User: The target is small ribosomal subunit protein uS7c.

Target sequence: MSRKSIAEKQVAKPDPIYRNRLVNMLVNRILKNGKKSLAYRILYKAMKNIKQKTKKNPLFVLRQAVRKVTPNVTVKARRIDGSTYQVPLEIKSTQGKALAIRWLLGASRKRSGQNMAFKLSYELIDAARDNGIAIRKKEETHKMAEANRAFAHFR

Starting minibinder: MKTKYEIDIASPSGSESKELEVPPEKDEKEQLKTLKKALKLGLKVFKKLKKKYPGEEVAMDIFRDSEDPEKNFHADLGDKKLEELAKQ

The two are predicted to dock like this:
């Protein structure tokens, strides 16, 4: 008897090739109409283009891109006490990564050209290098958050 | 019903992923205990990648998924932090 999921969140299976959580999150958001096989094709072609252009593991590039675009939201430091580990570990909510992925996909779609796989690859490479449209979106959002915080302080 | 930790480790030349599933954690103490186990798995891969690709940056992501999505989290560990943890 399978359990029923009432408030279904996107719990993505590992992708068949990369077996990576960020890949799954990206694939699930490329196409909104449930065409998962097409989304996988776009993503895999983008990853191949990243490898070709950077000569680096595309998973590393993807991780760097997402990390760079993830907004600085709520961060908790947790001390891992006990026999092995004594250093604070930053714990973040997953909402920031989801937002970063939406920004990366939106930025990719805004790029000129018709081939989504190339547009996605270019944006990911740029974002990993602290550049590109998604980075500018993050910077705009941070500037607005800073302005609102300063204003609320004087109220 | 189960809590799942996904551990993704990558460098410019290689990558590996691990999974850890446990029964639902009852409190923060159990959560930290499981996180320690996930970190140990990732550090074994970190050391393996460092040996295989000396001089390359290695990074790790740990994702926690549970019954309560509001309690899901992510730990993002760069090369410097991983070097520190590997020495402990």
């Amino acid at each position: 008897m399978s359990r029923k999921s009432i408030a279904e969140k996107q719990v993505a299976k590992p992708d068949p090739i990369y077996r990576n959580r960020l890949v799954n999150m990206l694939v699930n958001r490329i196409l909104k109409n449930g065409k998962k096989s097409l989304a996988y094709r776009i993503l895999y072609k983008a990853m191949k283009n990243i490898k070709q252009k950077t000569k680096k593991n595309p998973l590393f590039v993807l991780r760097q891109a997402v990390r760079k675009v993830t907004p600085n939201v709520t961060v908790k430091a947790r001390r891992i006490d006990g026999s092995t580990y004594q250093v604070p570990l930053e714990i973040k909510s997953t909402q920031g990564k989801a937002l970063a992925i939406r920004w990366l996909l939106g930025a990719s779609r805004k790029r000129s050209g018709q081939n989504m796989a190339f547009k996605l690859s270019y944006e990911l490479i740029d974002a990993a290098r602290d550049n590109g449209i998604a980075i500018r979106k993050k910077e705009e959002t941070h500037k607005m958050a800073e302005a609102n915080r300063a204003f609320a302080h004087f109220r | 019903m189960k809590t799942k930790y996904e551990i993704d480790i990558a460098s410019p030349s290689g990558s590996e992923s691990k999974e850890l599933e446990v029964p639902p954690e009852k409190d923060e103490k159990e959560q930290l205990k499981t996180l320690k186990k996930a970190l140990k798995l990732g550090l074994k891969v970190f050391k393996k990648l460092k040996k295989k690709y000396p001089g390359e940056e290695v990074a790790m992501d740990i994702f926690r998924d549970s019954e309560d999505p509001e309690k899901n989290f992510h730990a993002d560990l760069g090369d410097k932090k991983l070097e520190e943890l590997a020495k402990q």

Model: Every structure and binding effect here is a computational prediction, not a measurement.

User: Binder Asp61, on strand 3, forms a salt bridge with target Arg63. Does D61K retain, exceed or fall short of the starting design's binding?

Model: It is predicted to fall far short, with no reliable placement on the target. Lysine probably turns attraction to Arg63 into repulsion.

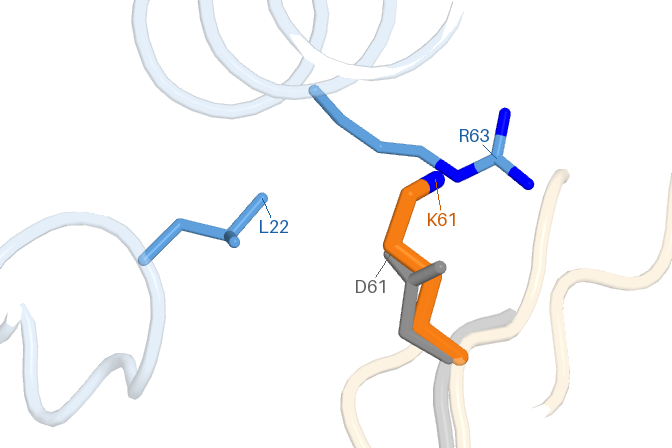
D61K is overlaid on the earlier pose, with the old side chain gray, the new one orange, and target Leu22 and Arg63 blue. These views use one predicted model apiece and draw its polar contacts as dashes; the text follows the consensus of the predictions, so the two can differ.

User: Binder Glu28, on helix 1, pairs with target Arg78. How does E28F affect affinity?

Model: Predicted affinity decreases, and the docking becomes uncertain. Phenylalanine cannot offer the negative charge that likely suits this arginine.

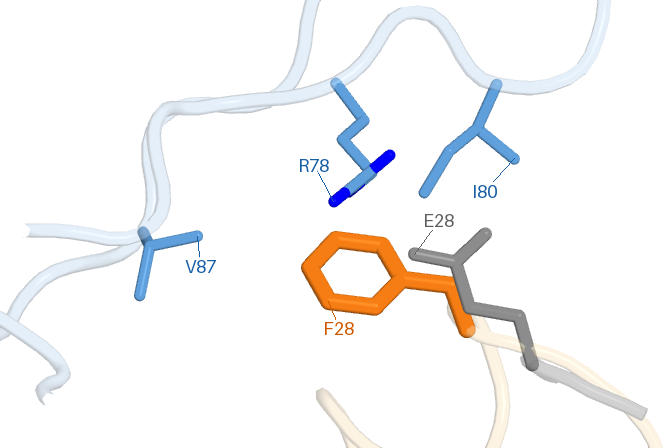
E28F is shown with target Arg78, Ile80 and Val87.

User: Binder Pro12, in a loop, touches target Lys56 and Phe60 and shares a backbone hydrogen bond with Asn57. What would you expect from P12W?

Model: Expect weaker binding, likely. No clear arrangement emerges; losing proline's rigidity while adding bulk may disturb the loop.

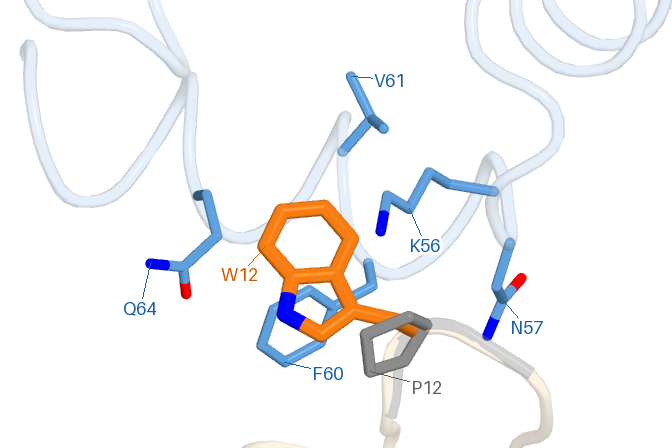
P12W is shown with target Lys56, Asn57 and Phe60.

User: Would D61L, replacing the binder aspartate paired with target Arg63, be worth keeping?

Model: No, predicted binding declines, and the binder's position is unresolved. Leucine adds no repulsion, so losing the salt bridge seems costly in itself.

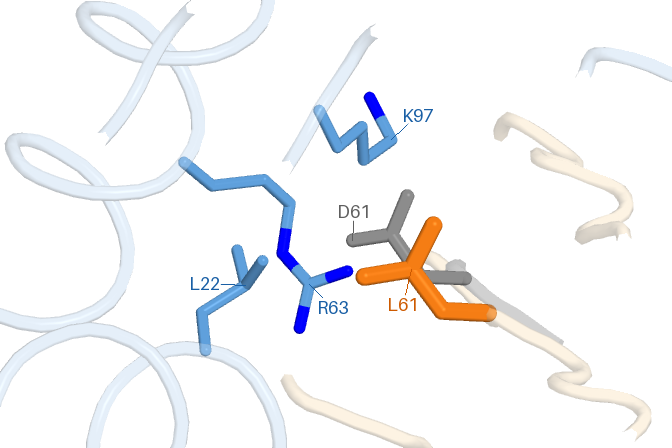
D61L is shown with target Leu22, Arg63 and Lys97.

User: Binder His74, on strand 4, bonds backbone to backbone with target Lys92 and touches Lys97. True or false: H74R binds less tightly than the start.

Model: True, as modelled. Its contacts are uncertain, but arginine may be unwelcome beside two target lysines.

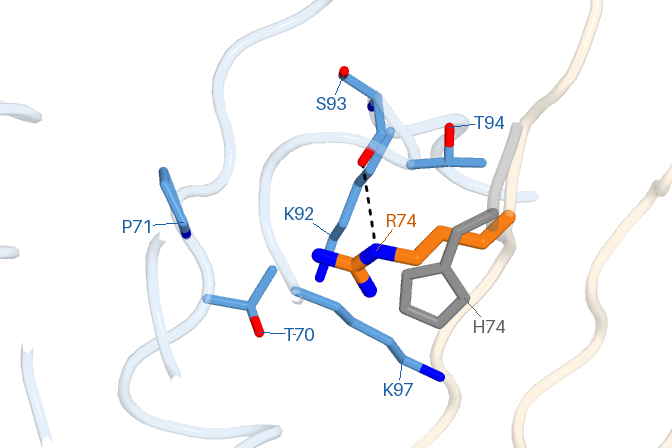
H74R is shown with target Lys92, Thr94 and Lys97.

User: Binder Leu35, on helix 1, rests against target Leu89. Does L35V improve affinity?

Model: No, computed affinity drops, with no dependable bound structure. Valine may be too short here, and it favors helices less.

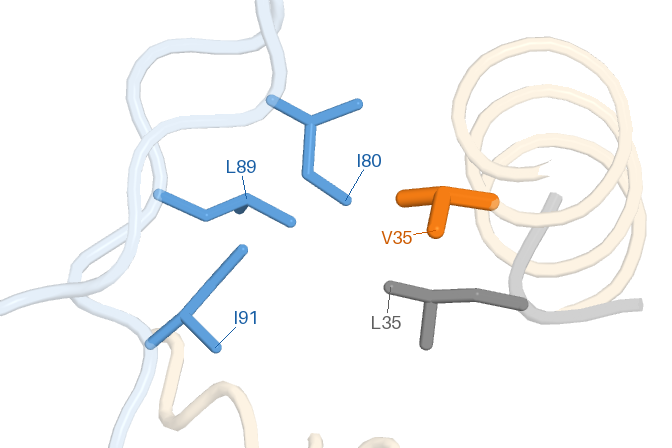
L35V is shown with target Ile80, Leu89 and Ile91.

User: Binder Ala75, on strand 4, also touches target Leu89. Does A75V retain, exceed or fall short of the starting binding?

Model: It exceeds it in the prediction and becomes the best design so far. Val75 meets target Ile91, probably filling hydrophobic space better. Binder Asp76 also trades salt bridges with target Arg63 and Arg67 for one with Lys92.

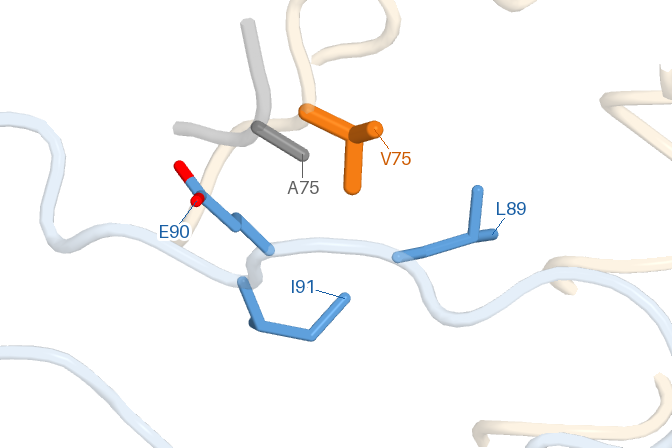
A75V is shown with target Leu89, Glu90 and Ile91.

User: With A75V carried forward, binder Glu84 on helix 2 touches target Val87, and the binder's terminal Gln88 touches target Gln86. Evaluate E84I+Q88S.

Model: Predicted affinity decreases sharply. The complex is too uncertain for contacts to explain why, and neither edit can be blamed alone.

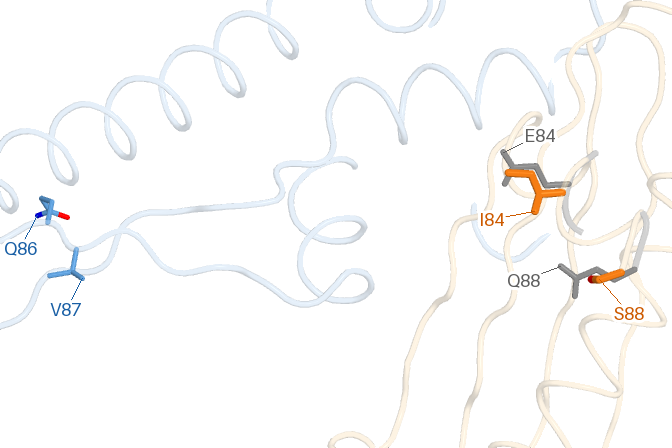
E84I+Q88S is shown with target Gln86 and Val87.

User: Binder His74 now contacts target Lys92, Ser93, Thr94 and Lys97, while binder Val75 meets target Ile91. What would you expect from H74S+V75R?

Model: Expect weaker binding. Ser74 keeps target Ser93 and Lys97 but loses the Lys92 backbone bond, and Arg75 only grazes Ser93. The binder shifts, losing packing against target Arg63, Tyr85 and Ile91. Arginine may suit the hydrophobic patch poorly, though either edit could contribute.

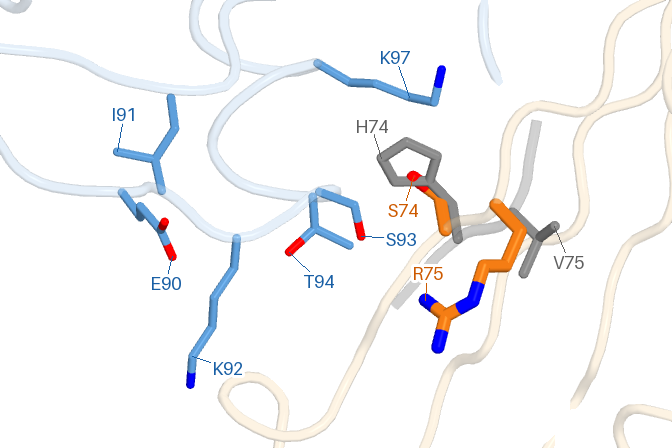
H74S+V75R is shown with target Ile91, Lys92, Ser93 and Lys97.

User: In the best design so far, binder Glu28 has no consistent target partner. Would E28V be worth keeping?

Model: No, modelled binding declines. Valine only brushes target Arg78. As with E28F, losing the acid may matter, even without a persistent salt bridge.

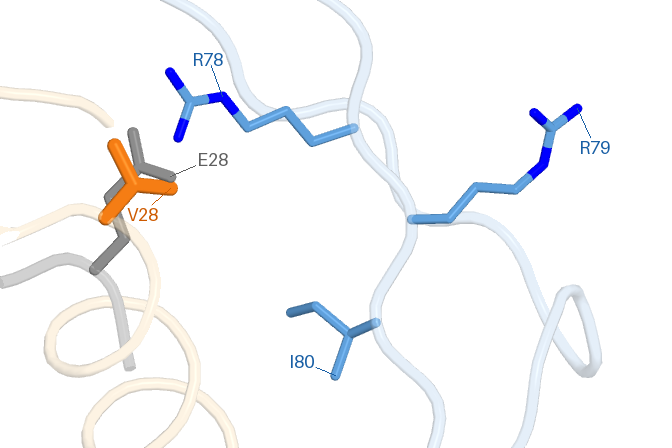
E28V is shown with target Arg78, Arg79 and Ile80.

User: Binder Asp61 still pairs with target Arg63; binder Lys71, in a loop, lacks a regular contact. True or false: D61F+K71W binds less tightly than the best design so far.

Model: True, far less tightly by prediction, with no trustworthy docking. Losing the salt bridge fits the other Asp61 edits, but K71W's share is unknown.

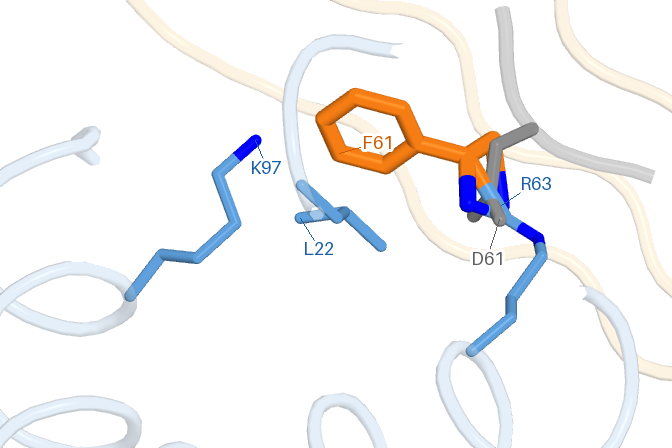
D61F is shown with target Leu22, Arg63 and Lys97.

User: Binder Leu35 now only skims target Leu89 and Ile91. Does L35Y improve affinity?

Model: No, predicted affinity drops. Tyrosine finds no lasting partner and the binder moves: its Asp76 regains target Arg63, but its Lys36, Phe73 and His74 lose contacts with target Tyr85, Ile91 and Lys92, respectively. With valine also worse, leucine's size and shape seem preferred.

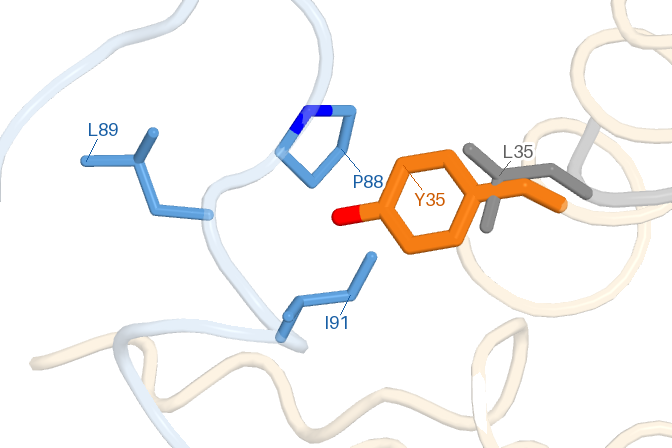
L35Y is shown with target Pro88, Leu89 and Ile91.

User: The backbone of binder Leu77, on strand 4, hydrogen-bonds to target Arg63. Does L77I match, exceed or fall short of the best design so far?

Model: Its computed binding falls short. Binder Ile77 and Val75 both gain contact with target Leu89, which doesn't explain the decline; the missing backbone bond might.

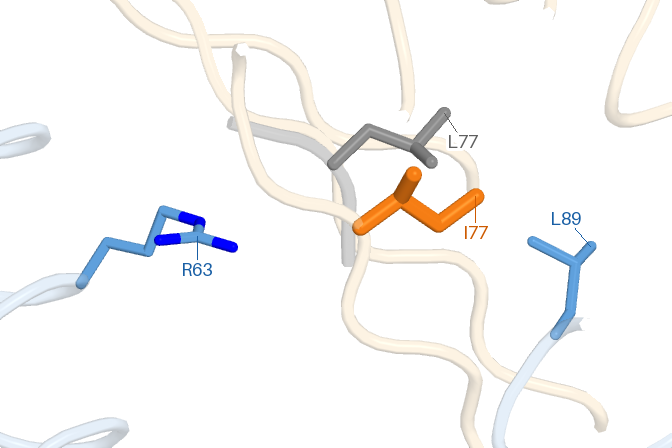
L77I is shown with target Arg63 and Leu89.

User: Binder Val75 sits against target Ile91. Evaluate the effect of V75L.

Model: Modelled affinity decreases, although leucine reaches both target Leu89 and Ile91, and binder Asp76 touches target Arg67. Valine's compact, strand-favoring shape may matter more than extra contact.

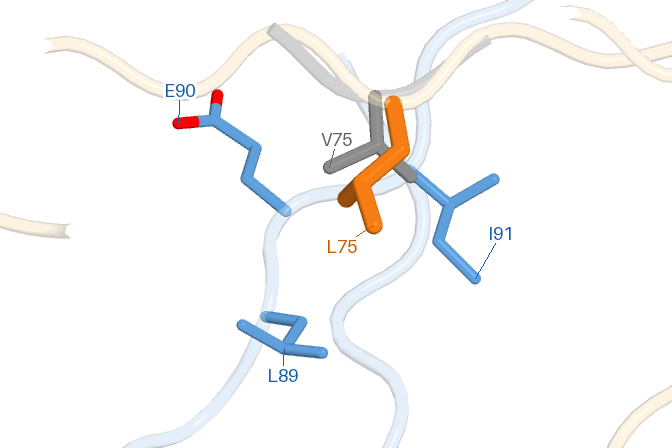
V75L is shown with target Leu89, Glu90 and Ile91.

User: Binder Pro12 contacts target Lys56, Asn57 and Phe60, and binder Leu85, on helix 2, touches target Val87. What would you expect from P12I+L85K?

Model: Expect much weaker binding. No convincing complex emerges. A looser loop, a charge on a hydrophobic contact, or both could be responsible.

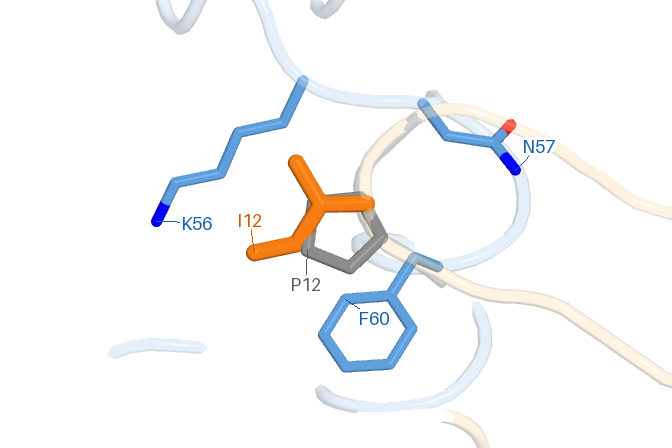
P12I is shown with target Lys56, Asn57 and Phe60.

User: Binder Pro69, in a loop, has no stable contact; binder Lys81, on helix 2, touches target Val87 and hydrogen-bonds to Pro88's backbone. Would P69M+K81N be worth keeping?

Model: No, predicted binding declines. Neither new residue holds onto the target, and binder His74 loses its bond to target Ser93. Asparagine probably lacks lysine's reach, though replacing proline may also cost something.

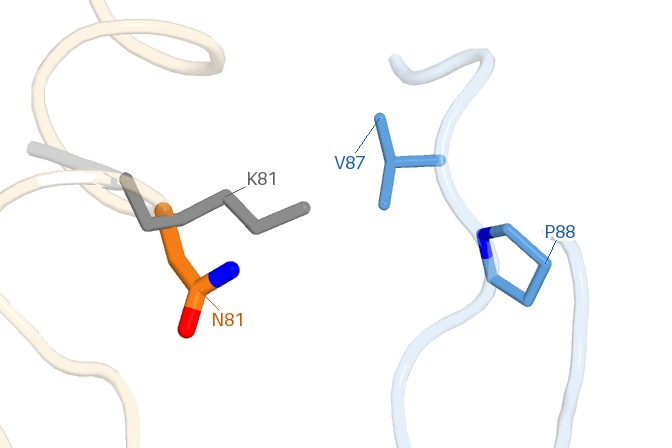
K81N is shown with target Val87 and Pro88.

User: On strand 1, binder Glu6 touches target Arg21, and binder Ala10 touches target Phe60. True or false: E6D+A10V binds less tightly than the best design so far.

Model: False; it is predicted to bind far more tightly, and both edits carry forward. Asp6 forms a salt bridge with target Arg21, while Val10 nestles against target Leu59, Phe60 and Arg63. Better charge pairing, fuller packing or both apparently outweigh binder His74 and Leu85 losing target Ser93 and Val87, respectively.

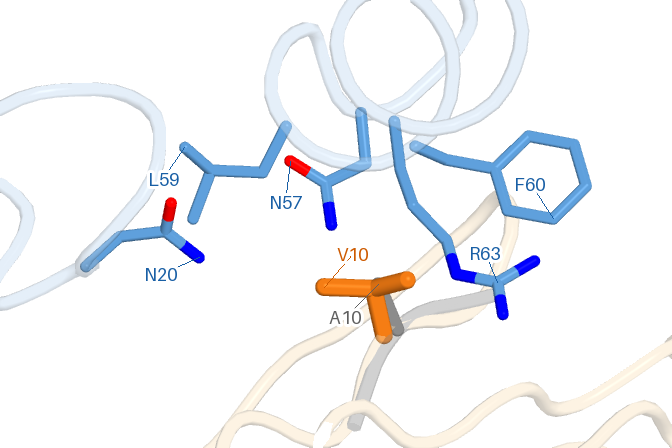
A10V is shown with target Leu59, Phe60 and Arg63.

User: Binder Glu19, on strand 2, makes no sustained target contact. Does adding E19V improve affinity?

Model: Yes, predicted affinity improves, so it stays. Valine has no regular target partner either, but binder Leu43 and Leu85 regain target Tyr85 and Val87, respectively. The effect looks indirect, perhaps through a steadier strand.

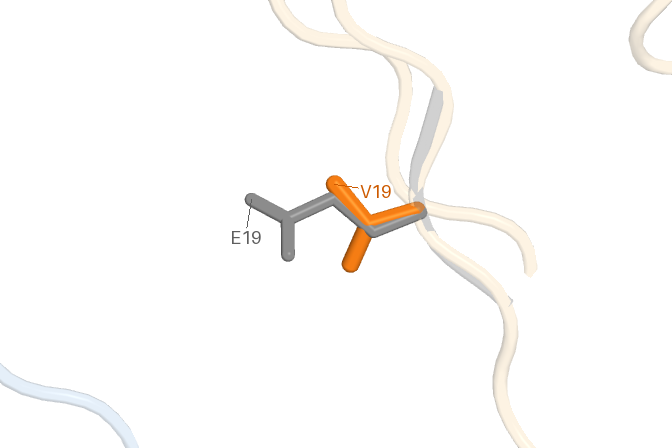
E19V is shown with the old binder overlaid on the new pose and no target residue near enough to draw.

User: Which design is best overall?

Model: E6D+A10V+E19V+A75V, which has a confidently modelled interface and far better predicted binding than the start.

Its sequence: MKTKYDIDIVSPSGSESKVLEVPPEKDEKEQLKTLKKALKLGLKVFKKLKKKYPGEEVAMDIFRDSEDPEKNFHVDLGDKKLEELAKQ

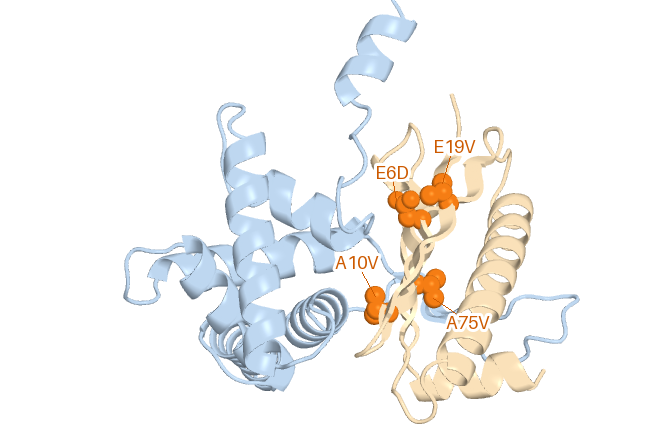
The whole final complex shows the target in pale blue, the binder in pale orange, and side chains that differ from the start as orange spheres.

User: What does this target want from a binder?

Model: The predictions favor acids facing its basic residues: binder Asp61 at target Arg63, Asp6 and Asp65 at target Arg21, Glu28 at target Arg78, and Asp76 at target Lys97. Single edits support Asp61 and Glu28 most directly.

They also favor closely sized hydrophobic side chains: binder Val75 and Leu35 against target Ile91, and Val10 against target Leu59 and Phe60, though Val10's benefit cannot be separated from Asp6's. Binder Leu39, Leu43 and Leu85 cover target Tyr85. The binder's Pro12, His74 and Lys81 hydrogen-bond to the target backbone and look worth preserving, while its Val19 seems to help indirectly.

They argue against removing the acids at binder positions 28 and 61, above all reversing the charge at 61, and against arginine at 74, tryptophan at 12 or tyrosine at 35. Even conservative swaps such as V75L and L77I can add contacts yet lower predicted binding.